# Mutations in a nanobody designed against a cyclic nucleotide-binding domain-containing protein

The target is a cyclic nucleotide-binding domain-containing protein from Actinomycetota.

Target sequence, possibly one domain of the protein: MTIDDLRALPLFADVSDAGLERLAECVAELERDPGQVIALPGDPGSGMFVIREGTVSVELRGDAPIELEDGNFFGELALLTPQATRIGRVRAATKVRLLSIPREDALALVESEPSVALKMLKEIARRFAGVPLDT

Starting nanobody, numbered sequentially along the chain: EVQLVESGGGLVQPGRSLTLSCAASGFTFSKYVMGWYRQAPGKQRELVAAIGRRLTYYADSVKGRFTISRDNAKNSIYLQMNSLRPEDTALYYCARLLLYGEYLTPDYWGQGTQVTVSS

The predicted pose of the binder on its target:
């Protein structure tokens, strides 16, 4: 995967050249066909995923799944909050191409690239805005 | 203040059963996901089971053996642990949980109750 391909992703669009070089060395590319499982409930937080192409669905018990589209990411909470536990299944809703970033490299990226940290923070805040919080 | 108080731990032989209880206070109990975590010596604390209004979760290592339940009138959750194994030995914690996307994350803990399974 090229540096230009990584820079085209919204999450990495403002990453430094050095940051993109390090990222290119650690990411793995994955493909999944529609219906294939990407992550299972209880999986340990080994890293995060960025959706390069396609749509994934987050299946919690019951009803309509939550969909995440190309350019978005998942798995980030286990990165930032080690006691978080995945209880939903993540499945390909379409054919998907994913980037997998190992835990240590994802943490290093967040620490060294403020643009990534800020973009992740904004998305995390958006996801929490729909959930009642007890103070 | 939020308080979570566990009870029911003990020493049991493999294959036996044990029921843990957690009494909660200081919040509107029926509106929260509640769960049980465990921490074995030298291991990280892991979610064992969780129960919400419509949500039930079990770790793979305990599916079919453990059952979580709740009683909103008593502000309590329970963990029925059957067919106990030595690897179930751990300090068991009650927790209040927040839901975020496909994740549960704890925001309050009890003090823990020890379960020891040995022959």

All structures and outcomes here are computed predictions rather than measurements.

## Trial 1. Leu104 to Tyr

Binder Leu104, in CDR3, rests against target Ile87 and shares a backbone hydrogen bond with target Thr85. With Tyr in its place, the predicted interface is likely worse than that of the reference, the starting nanobody. The variant cannot be placed confidently on the target, perhaps because the ring is too bulky for this site. Leu104 stays.

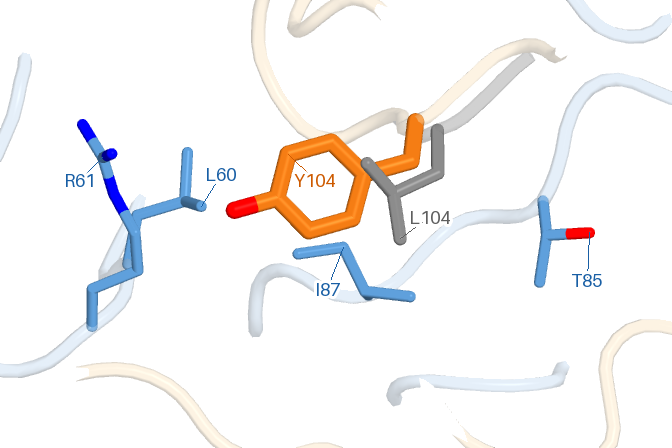
Binder Leu104 to Tyr, with the old side chain gray, the new one orange, and target Leu60, Arg61, Thr85 and Ile87 blue. The close-ups each come from a single predicted structure, whose polar contacts are dashed; some don't hold up in repeat predictions, and the text doesn't count them.

## Trial 2. Leu99 to Val and Tyr100 to Lys

In CDR3, binder Leu99 contacts target Leu60. Binder Tyr100 hydrogen-bonds to target Glu76 and lies against a helical patch of Glu76, Leu77, Ile124, Arg127 and Phe128. Introducing Val and Lys together brings a decline in predicted binding, and neither is kept. No reliable binding mode emerges. Lysine may be a poor substitute for a ring among nonpolar groups and beside an arginine, but the two mutations are not tested separately.

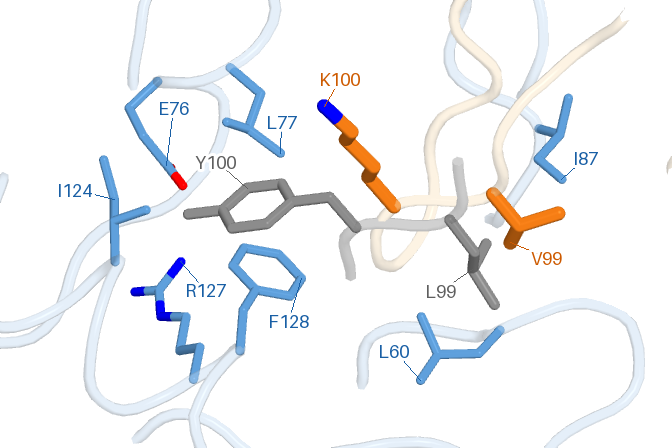
Binder Leu99 to Val and Tyr100 to Lys, with target Leu60, Glu76, Leu77, Ile124, Arg127 and Phe128.

## Trial 3. Leu98 to Ile

Binder Leu98, in CDR3, only grazes target Leu133. On mutation to Ile, predicted binding moves in neither direction. Ile98 brushes target Phe128, and binder Trp109 gains contact with target Gln83. Rearranging a nonpolar side chain at the interface margin appears to matter little, and the reference stands.

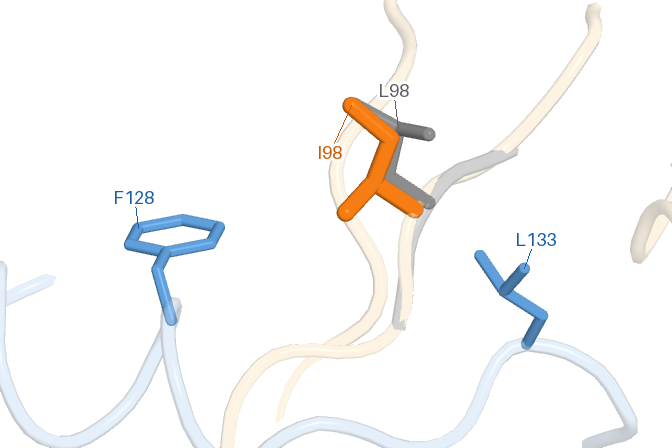
Binder Leu98 to Ile, with target Phe128 and Leu133.

## Trial 4. Arg96 to Trp

Binder Arg96, at the base of CDR3, has no persistent target contact. The predicted interface with Trp is likely far worse than that of the reference, so Arg96 stays. The variant's placement is uncertain, and direct contacts do not explain the loss. Arginine may support a loop conformation that the bulky indole disturbs.

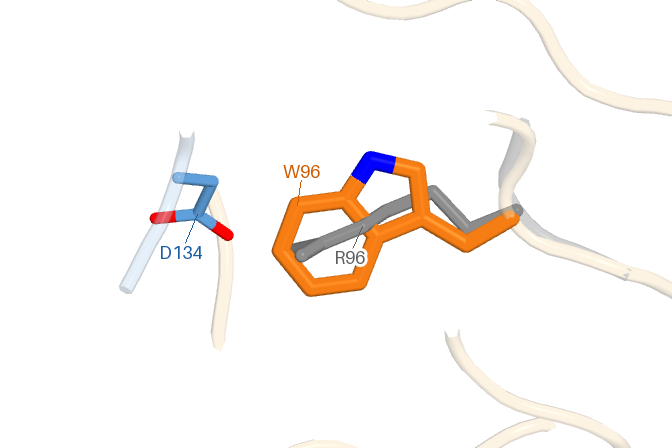
Binder Arg96 to Trp, overlaid on the reference pose, with target Asp134.

## Trial 5. Phe27 to Ile

Binder Phe27 lies in CDR1 and does not consistently touch the target. Introducing Ile gives essentially no shift in predicted binding. Ile27 makes no lasting contact either, which probably explains why the exchange is tolerated. It is not carried forward.

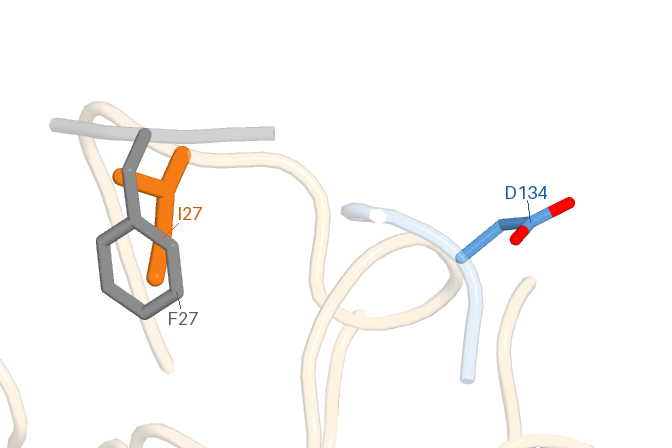
Binder Phe27 to Ile, with target Asp134.

## Trial 6. Leu104 to Gly

This mutation removes the side chain of binder Leu104, which covers target Ile87 while its backbone pairs with target Thr85. The direction of predicted binding is sharply downward, and Leu104 is retained. No dependable complex is obtained. Glycine offers no nonpolar side chain, and its flexibility may also make the backbone pairing harder to hold.

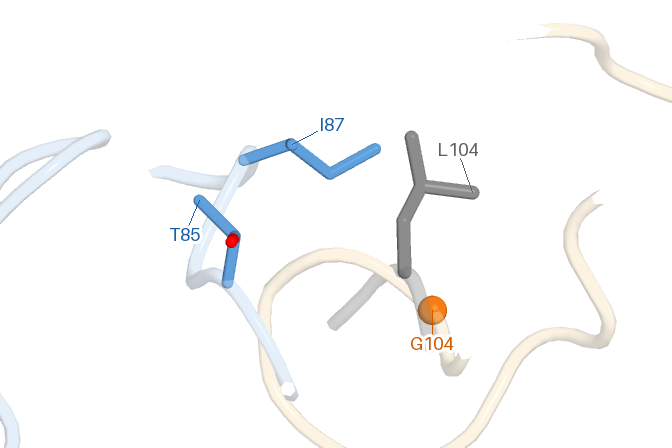
Binder Leu104 to Gly, overlaid on the reference pose, with target Thr85 and Ile87.

## Trial 7. Glu102 to Met

Binder Glu102, in CDR3, forms a salt bridge with target Arg86, contacts target Val58 and Gly88, and makes backbone hydrogen bonds with target Ile87 and Gly88. With Met, the predicted interface is likely equal to that of the reference. Met102 loses the salt bridge but keeps the backbone bonds and lies against target Val58, Phe74, Arg86 and Val90. Nonpolar contact with the target's strands plausibly offsets the lost charge pair. Glu102 stays.

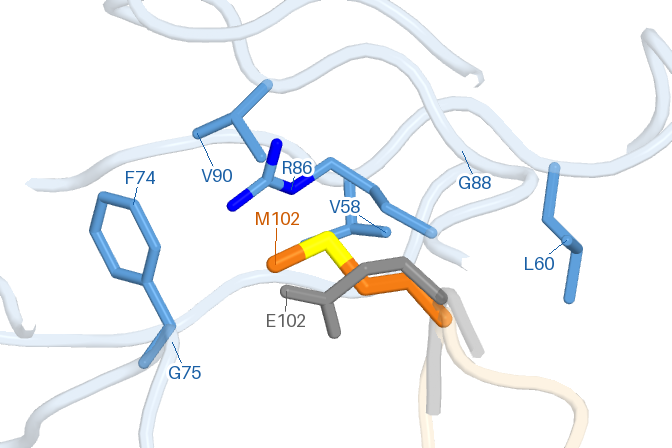
Binder Glu102 to Met, with target Val58, Phe74, Arg86, Gly88 and Val90.

## Trial 8. Leu55 to Met

Binder Leu55, in CDR2, leans on target Ile87. Introducing Met leaves predicted binding about where it was. Met55 meets the same residue, and binder Glu102 gains a hydrogen bond to the backbone of target Gly75. The two similarly sized nonpolar side chains seem interchangeable here, and the reference is unchanged.

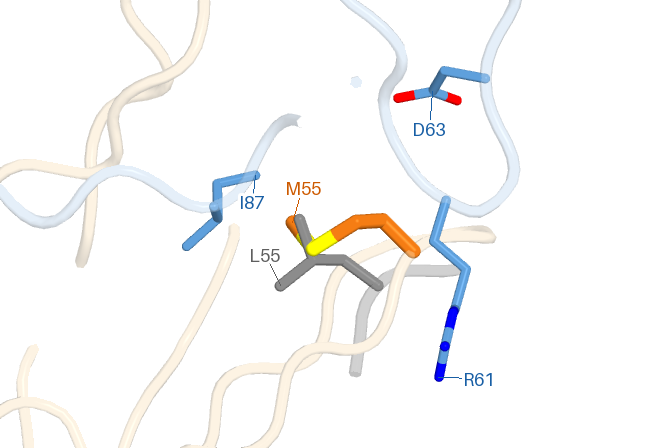
Binder Leu55 to Met, with target Arg61, Asp63 and Ile87.

## Trial 9. Leu55 to Met and Tyr103 to Asp

Binder Leu55 contacts target Ile87. Binder Tyr103, in CDR3, nestles among target Gly75, Leu77, Ala78, Ala84, Thr85 and Arg86, hydrogen-bonding to the last. With Met and Asp together, predicted binding moves downward, and both are discarded. The new contacts cannot be assigned reliably. Because Met55 alone is neutral, Asp103 is the likelier cause: it puts a short, charged group where a ring fills a partly nonpolar site.

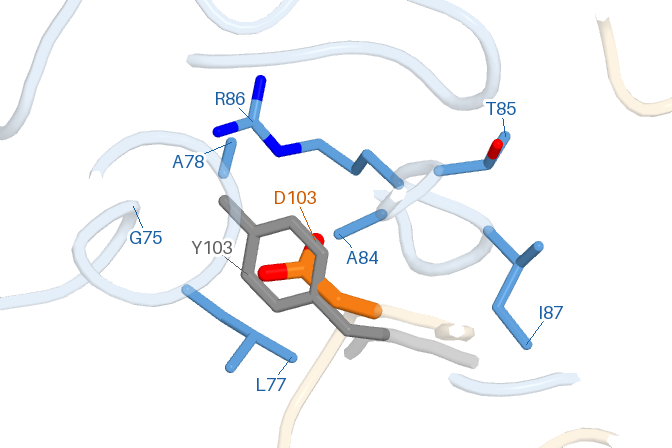
Binder Tyr103 to Asp, with target Gly75, Leu77, Ala78, Ala84, Thr85 and Arg86.

## Trial 10. Lys31 to Arg

Binder Lys31, in CDR1, has no stable partner on the target. The predicted interface with Arg is likely on a par with that of the reference. Arg31 just reaches target Asp134. The charges are complementary, but so marginal a contact probably adds little, and Lys31 stays.

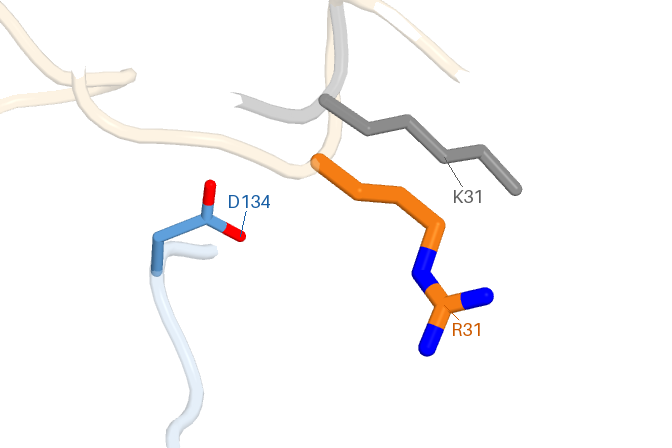
Binder Lys31 to Arg, with target Asp134.

## Trial 11. Tyr103 to Gly

The ring of binder Tyr103 sits between the target's helical Leu77 and Ala78 and its loop from Ala84 to Arg86. Introducing Gly produces a decline in predicted binding, so Tyr103 is retained. The variant has no well-defined position on the target, consistent with losing both the ring's packing and the hydrogen bond to target Arg86.

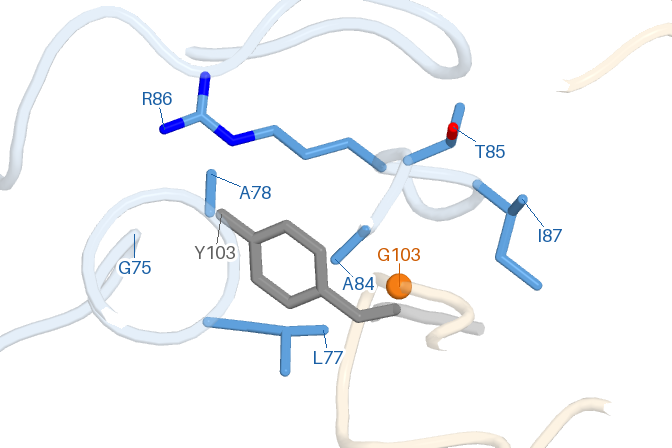
Binder Tyr103 to Gly, with target Gly75, Leu77, Ala78, Ala84, Thr85 and Arg86.

## Trial 12. Leu98 to Arg

Binder Leu98, in glancing contact with target Leu133, becomes Arg. Predicted binding stays about level. Arg98 lies against target Phe128, binder Arg54 gains a backbone hydrogen bond with target Thr135, and binder Trp109 meets target Gln83. These added contacts bring no evident benefit, possibly because they are peripheral. The mutation is not kept.

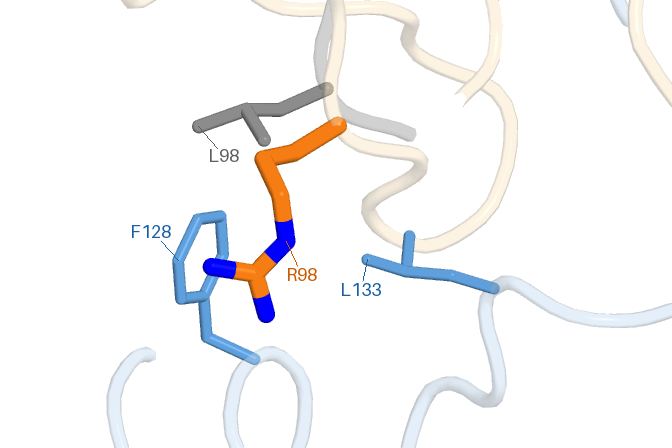
Binder Leu98 to Arg, with target Phe128 and Leu133.

## Trial 13. Lys31 to Ser and Thr56 to Ile

Binder Lys31 lacks a persistent target contact, and binder Thr56, in CDR2, only skims target Arg61. With Ser and Ile together, the predicted interface is likely better than that of the reference, and this variant becomes the new reference.

Ser31 lightly touches target Leu133 and Thr135, while Ile56 forms a backbone hydrogen bond with target Arg61. Binder Glu102 gains a hydrogen bond to the backbone of target Gly75, and binder Leu55 loses its contact with target Ile87. CDR2 may settle differently against the target loop, but neither mutation can be credited alone.

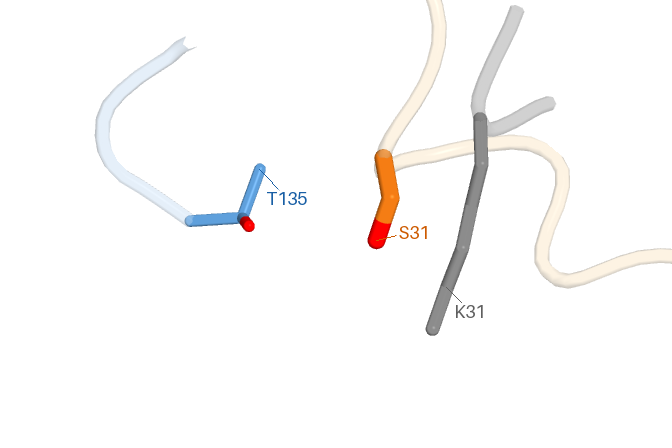
Binder Lys31 to Ser, with target Thr135.

## Trial 14. Tyr103 to Gln

In the new reference, binder Tyr103 occupies the same site and hydrogen-bonds to target Arg86 and the backbone of target Gly75. Introducing Gln causes a large decline in predicted binding, and Tyr103 stays. The modelled complex is too uncertain to interpret. Glutamine can form hydrogen bonds, so this result, alongside those for Asp and Gly, suggests that the site also needs the broad aromatic surface.

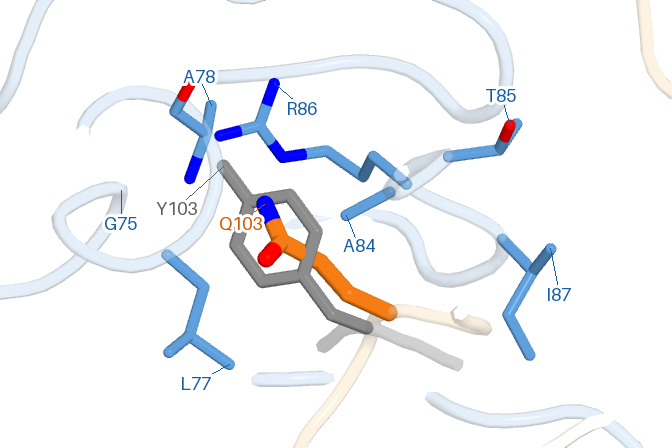
Binder Tyr103 to Gln, with target Gly75, Leu77, Ala78, Ala84, Thr85 and Arg86.

## Trial 15. Gly101 to Leu

Binder Gly101, in CDR3, makes only faint contact with target Val58, Leu60 and Ile66. With Leu, the direction of predicted binding is upward, and the mutation joins the reference. Leu101 presses against target Ile66 and Arg127, although binder Ile56 loses its backbone hydrogen bond with target Arg61. The added side chain probably covers nonpolar surface that glycine leaves unused, outweighing that loss.

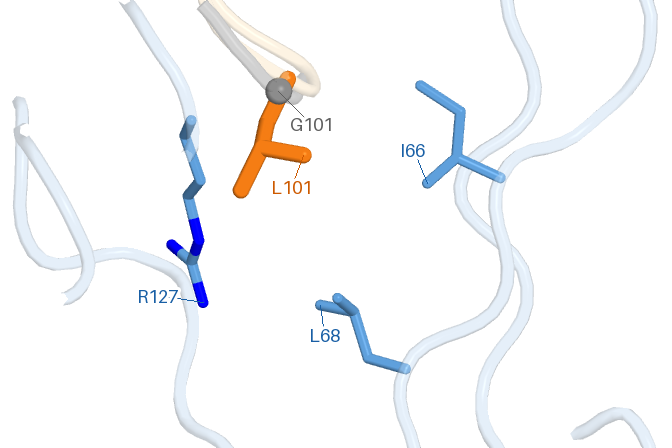
Binder Gly101 to Leu, with target Ile66, Leu68 and Arg127.

## Trial 16. Leu104 to Val

Binder Leu104 still pairs with the backbone of target Thr85 and rests on target Ile87. The predicted interface with Val is likely far better than that of the reference, and Val104 is carried forward.

Valine keeps both interactions. The gains appear in CDR2, where binder Leu55 meets target Leu60, and binder Ile56 lies against target Arg61 and regains its backbone bond to it. The local contacts do not explain so large an effect. Compact, β-branched valine may favor the extended backbone needed for pairing and let CDR2 sit closer.

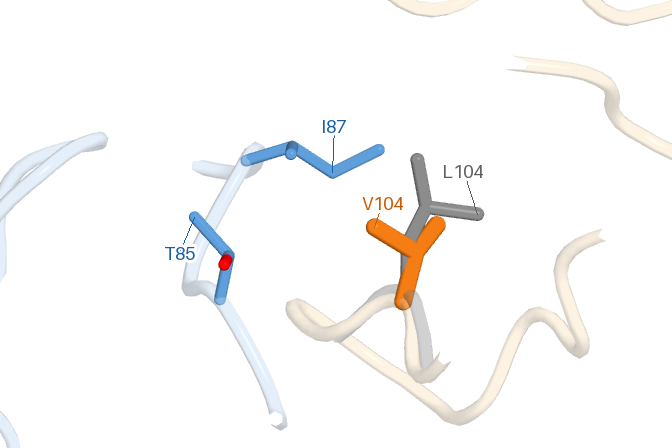
Binder Leu104 to Val, with target Thr85 and Ile87.

## Trial 17. Tyr58 to Met

Binder Tyr58, in CDR2, scarcely reaches target Arg61. Introducing Met yields no appreciable shift in predicted binding. Met58 has no lasting target contact, and binder Thr105 loses its packing against target Leu77. Binder position 58 seems to contribute little directly, and Tyr is retained.

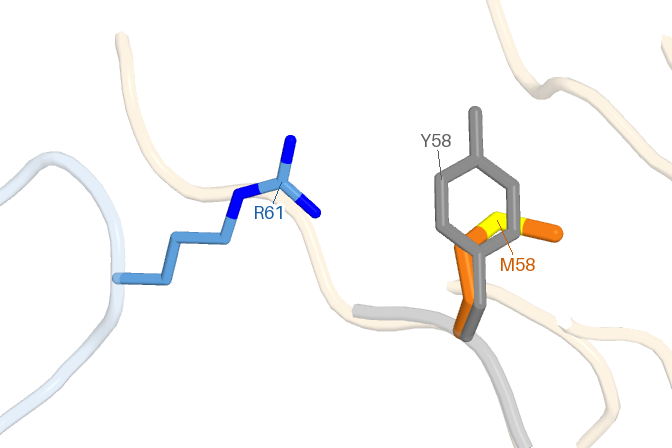
Binder Tyr58 to Met, with target Arg61.

## Trial 18. Val104 to Glu

Binder Val104, which contacts target Ile87 and bonds to the backbone of target Thr85, becomes Glu. Predicted binding moves steeply downward, so Val104 stays. No trustworthy placement is found. A carboxylate beside the nonpolar target Ile87 would probably shed water without gaining a partner, and could unsettle the backbone pairing.

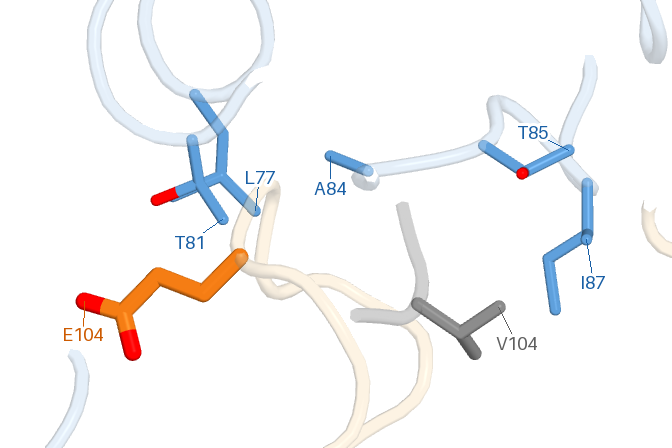
Binder Val104 to Glu, overlaid on the reference pose, with target Leu77, Thr81, Ala84, Thr85 and Ile87.

## The final design and what the predictions favor

The best design is that of trial 16, carrying Lys31 to Ser, Thr56 to Ile, Gly101 to Leu and Leu104 to Val. Its interface is confidently modelled, and its predicted binding is far better than that of the starting nanobody.

Final sequence: EVQLVESGGGLVQPGRSLTLSCAASGFTFSSYVMGWYRQAPGKQRELVAAIGRRLIYYADSVKGRFTISRDNAKNSIYLQMNSLRPEDTALYYCARLLLYLEYVTPDYWGQGTQVTVSS

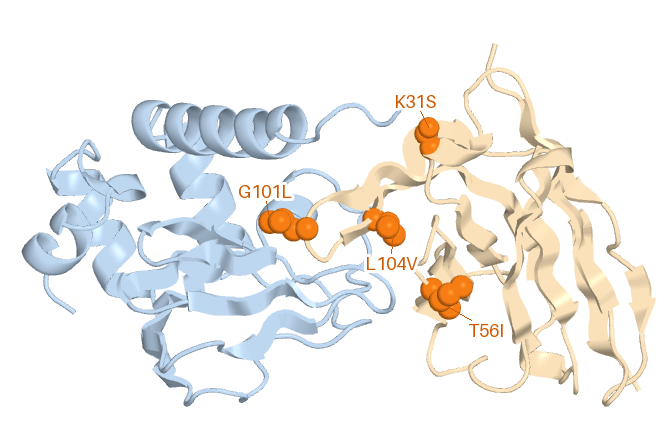
The final complex, with the target pale blue, the binder pale orange and the side chains that differ from the start as orange spheres.

The predictions favor an interface carried by binder residues 100 to 104 of CDR3. Binder Tyr103 supplies a hydrogen-bonding aromatic ring between target Leu77 and Arg86, and Tyr100 supplies another against the target's helices, though it is tested only in a double mutation. Binder position 101 benefits from a nonpolar side chain that reaches target Ile66. Position 102 accepts Glu or Met, both preserving backbone bonds to target Ile87 and Gly88. At position 104, small, branched, nonpolar Val does best among the residues tried.

CDR2 adds support at target Leu60, Arg61 and Ile87, and binder Ile56 is favored together with Ser31 in CDR1. The single mutations tried at binder positions 27, 31, 55, 58 and 98 make little difference. The predictions argue against replacing binder Tyr103 with Asp, Gly or Gln, combining Val99 with Lys100, or putting an aromatic, acidic or glycine residue at 104. They also disfavor Trp in place of binder Arg96, even though that arginine has no persistent contact with the target.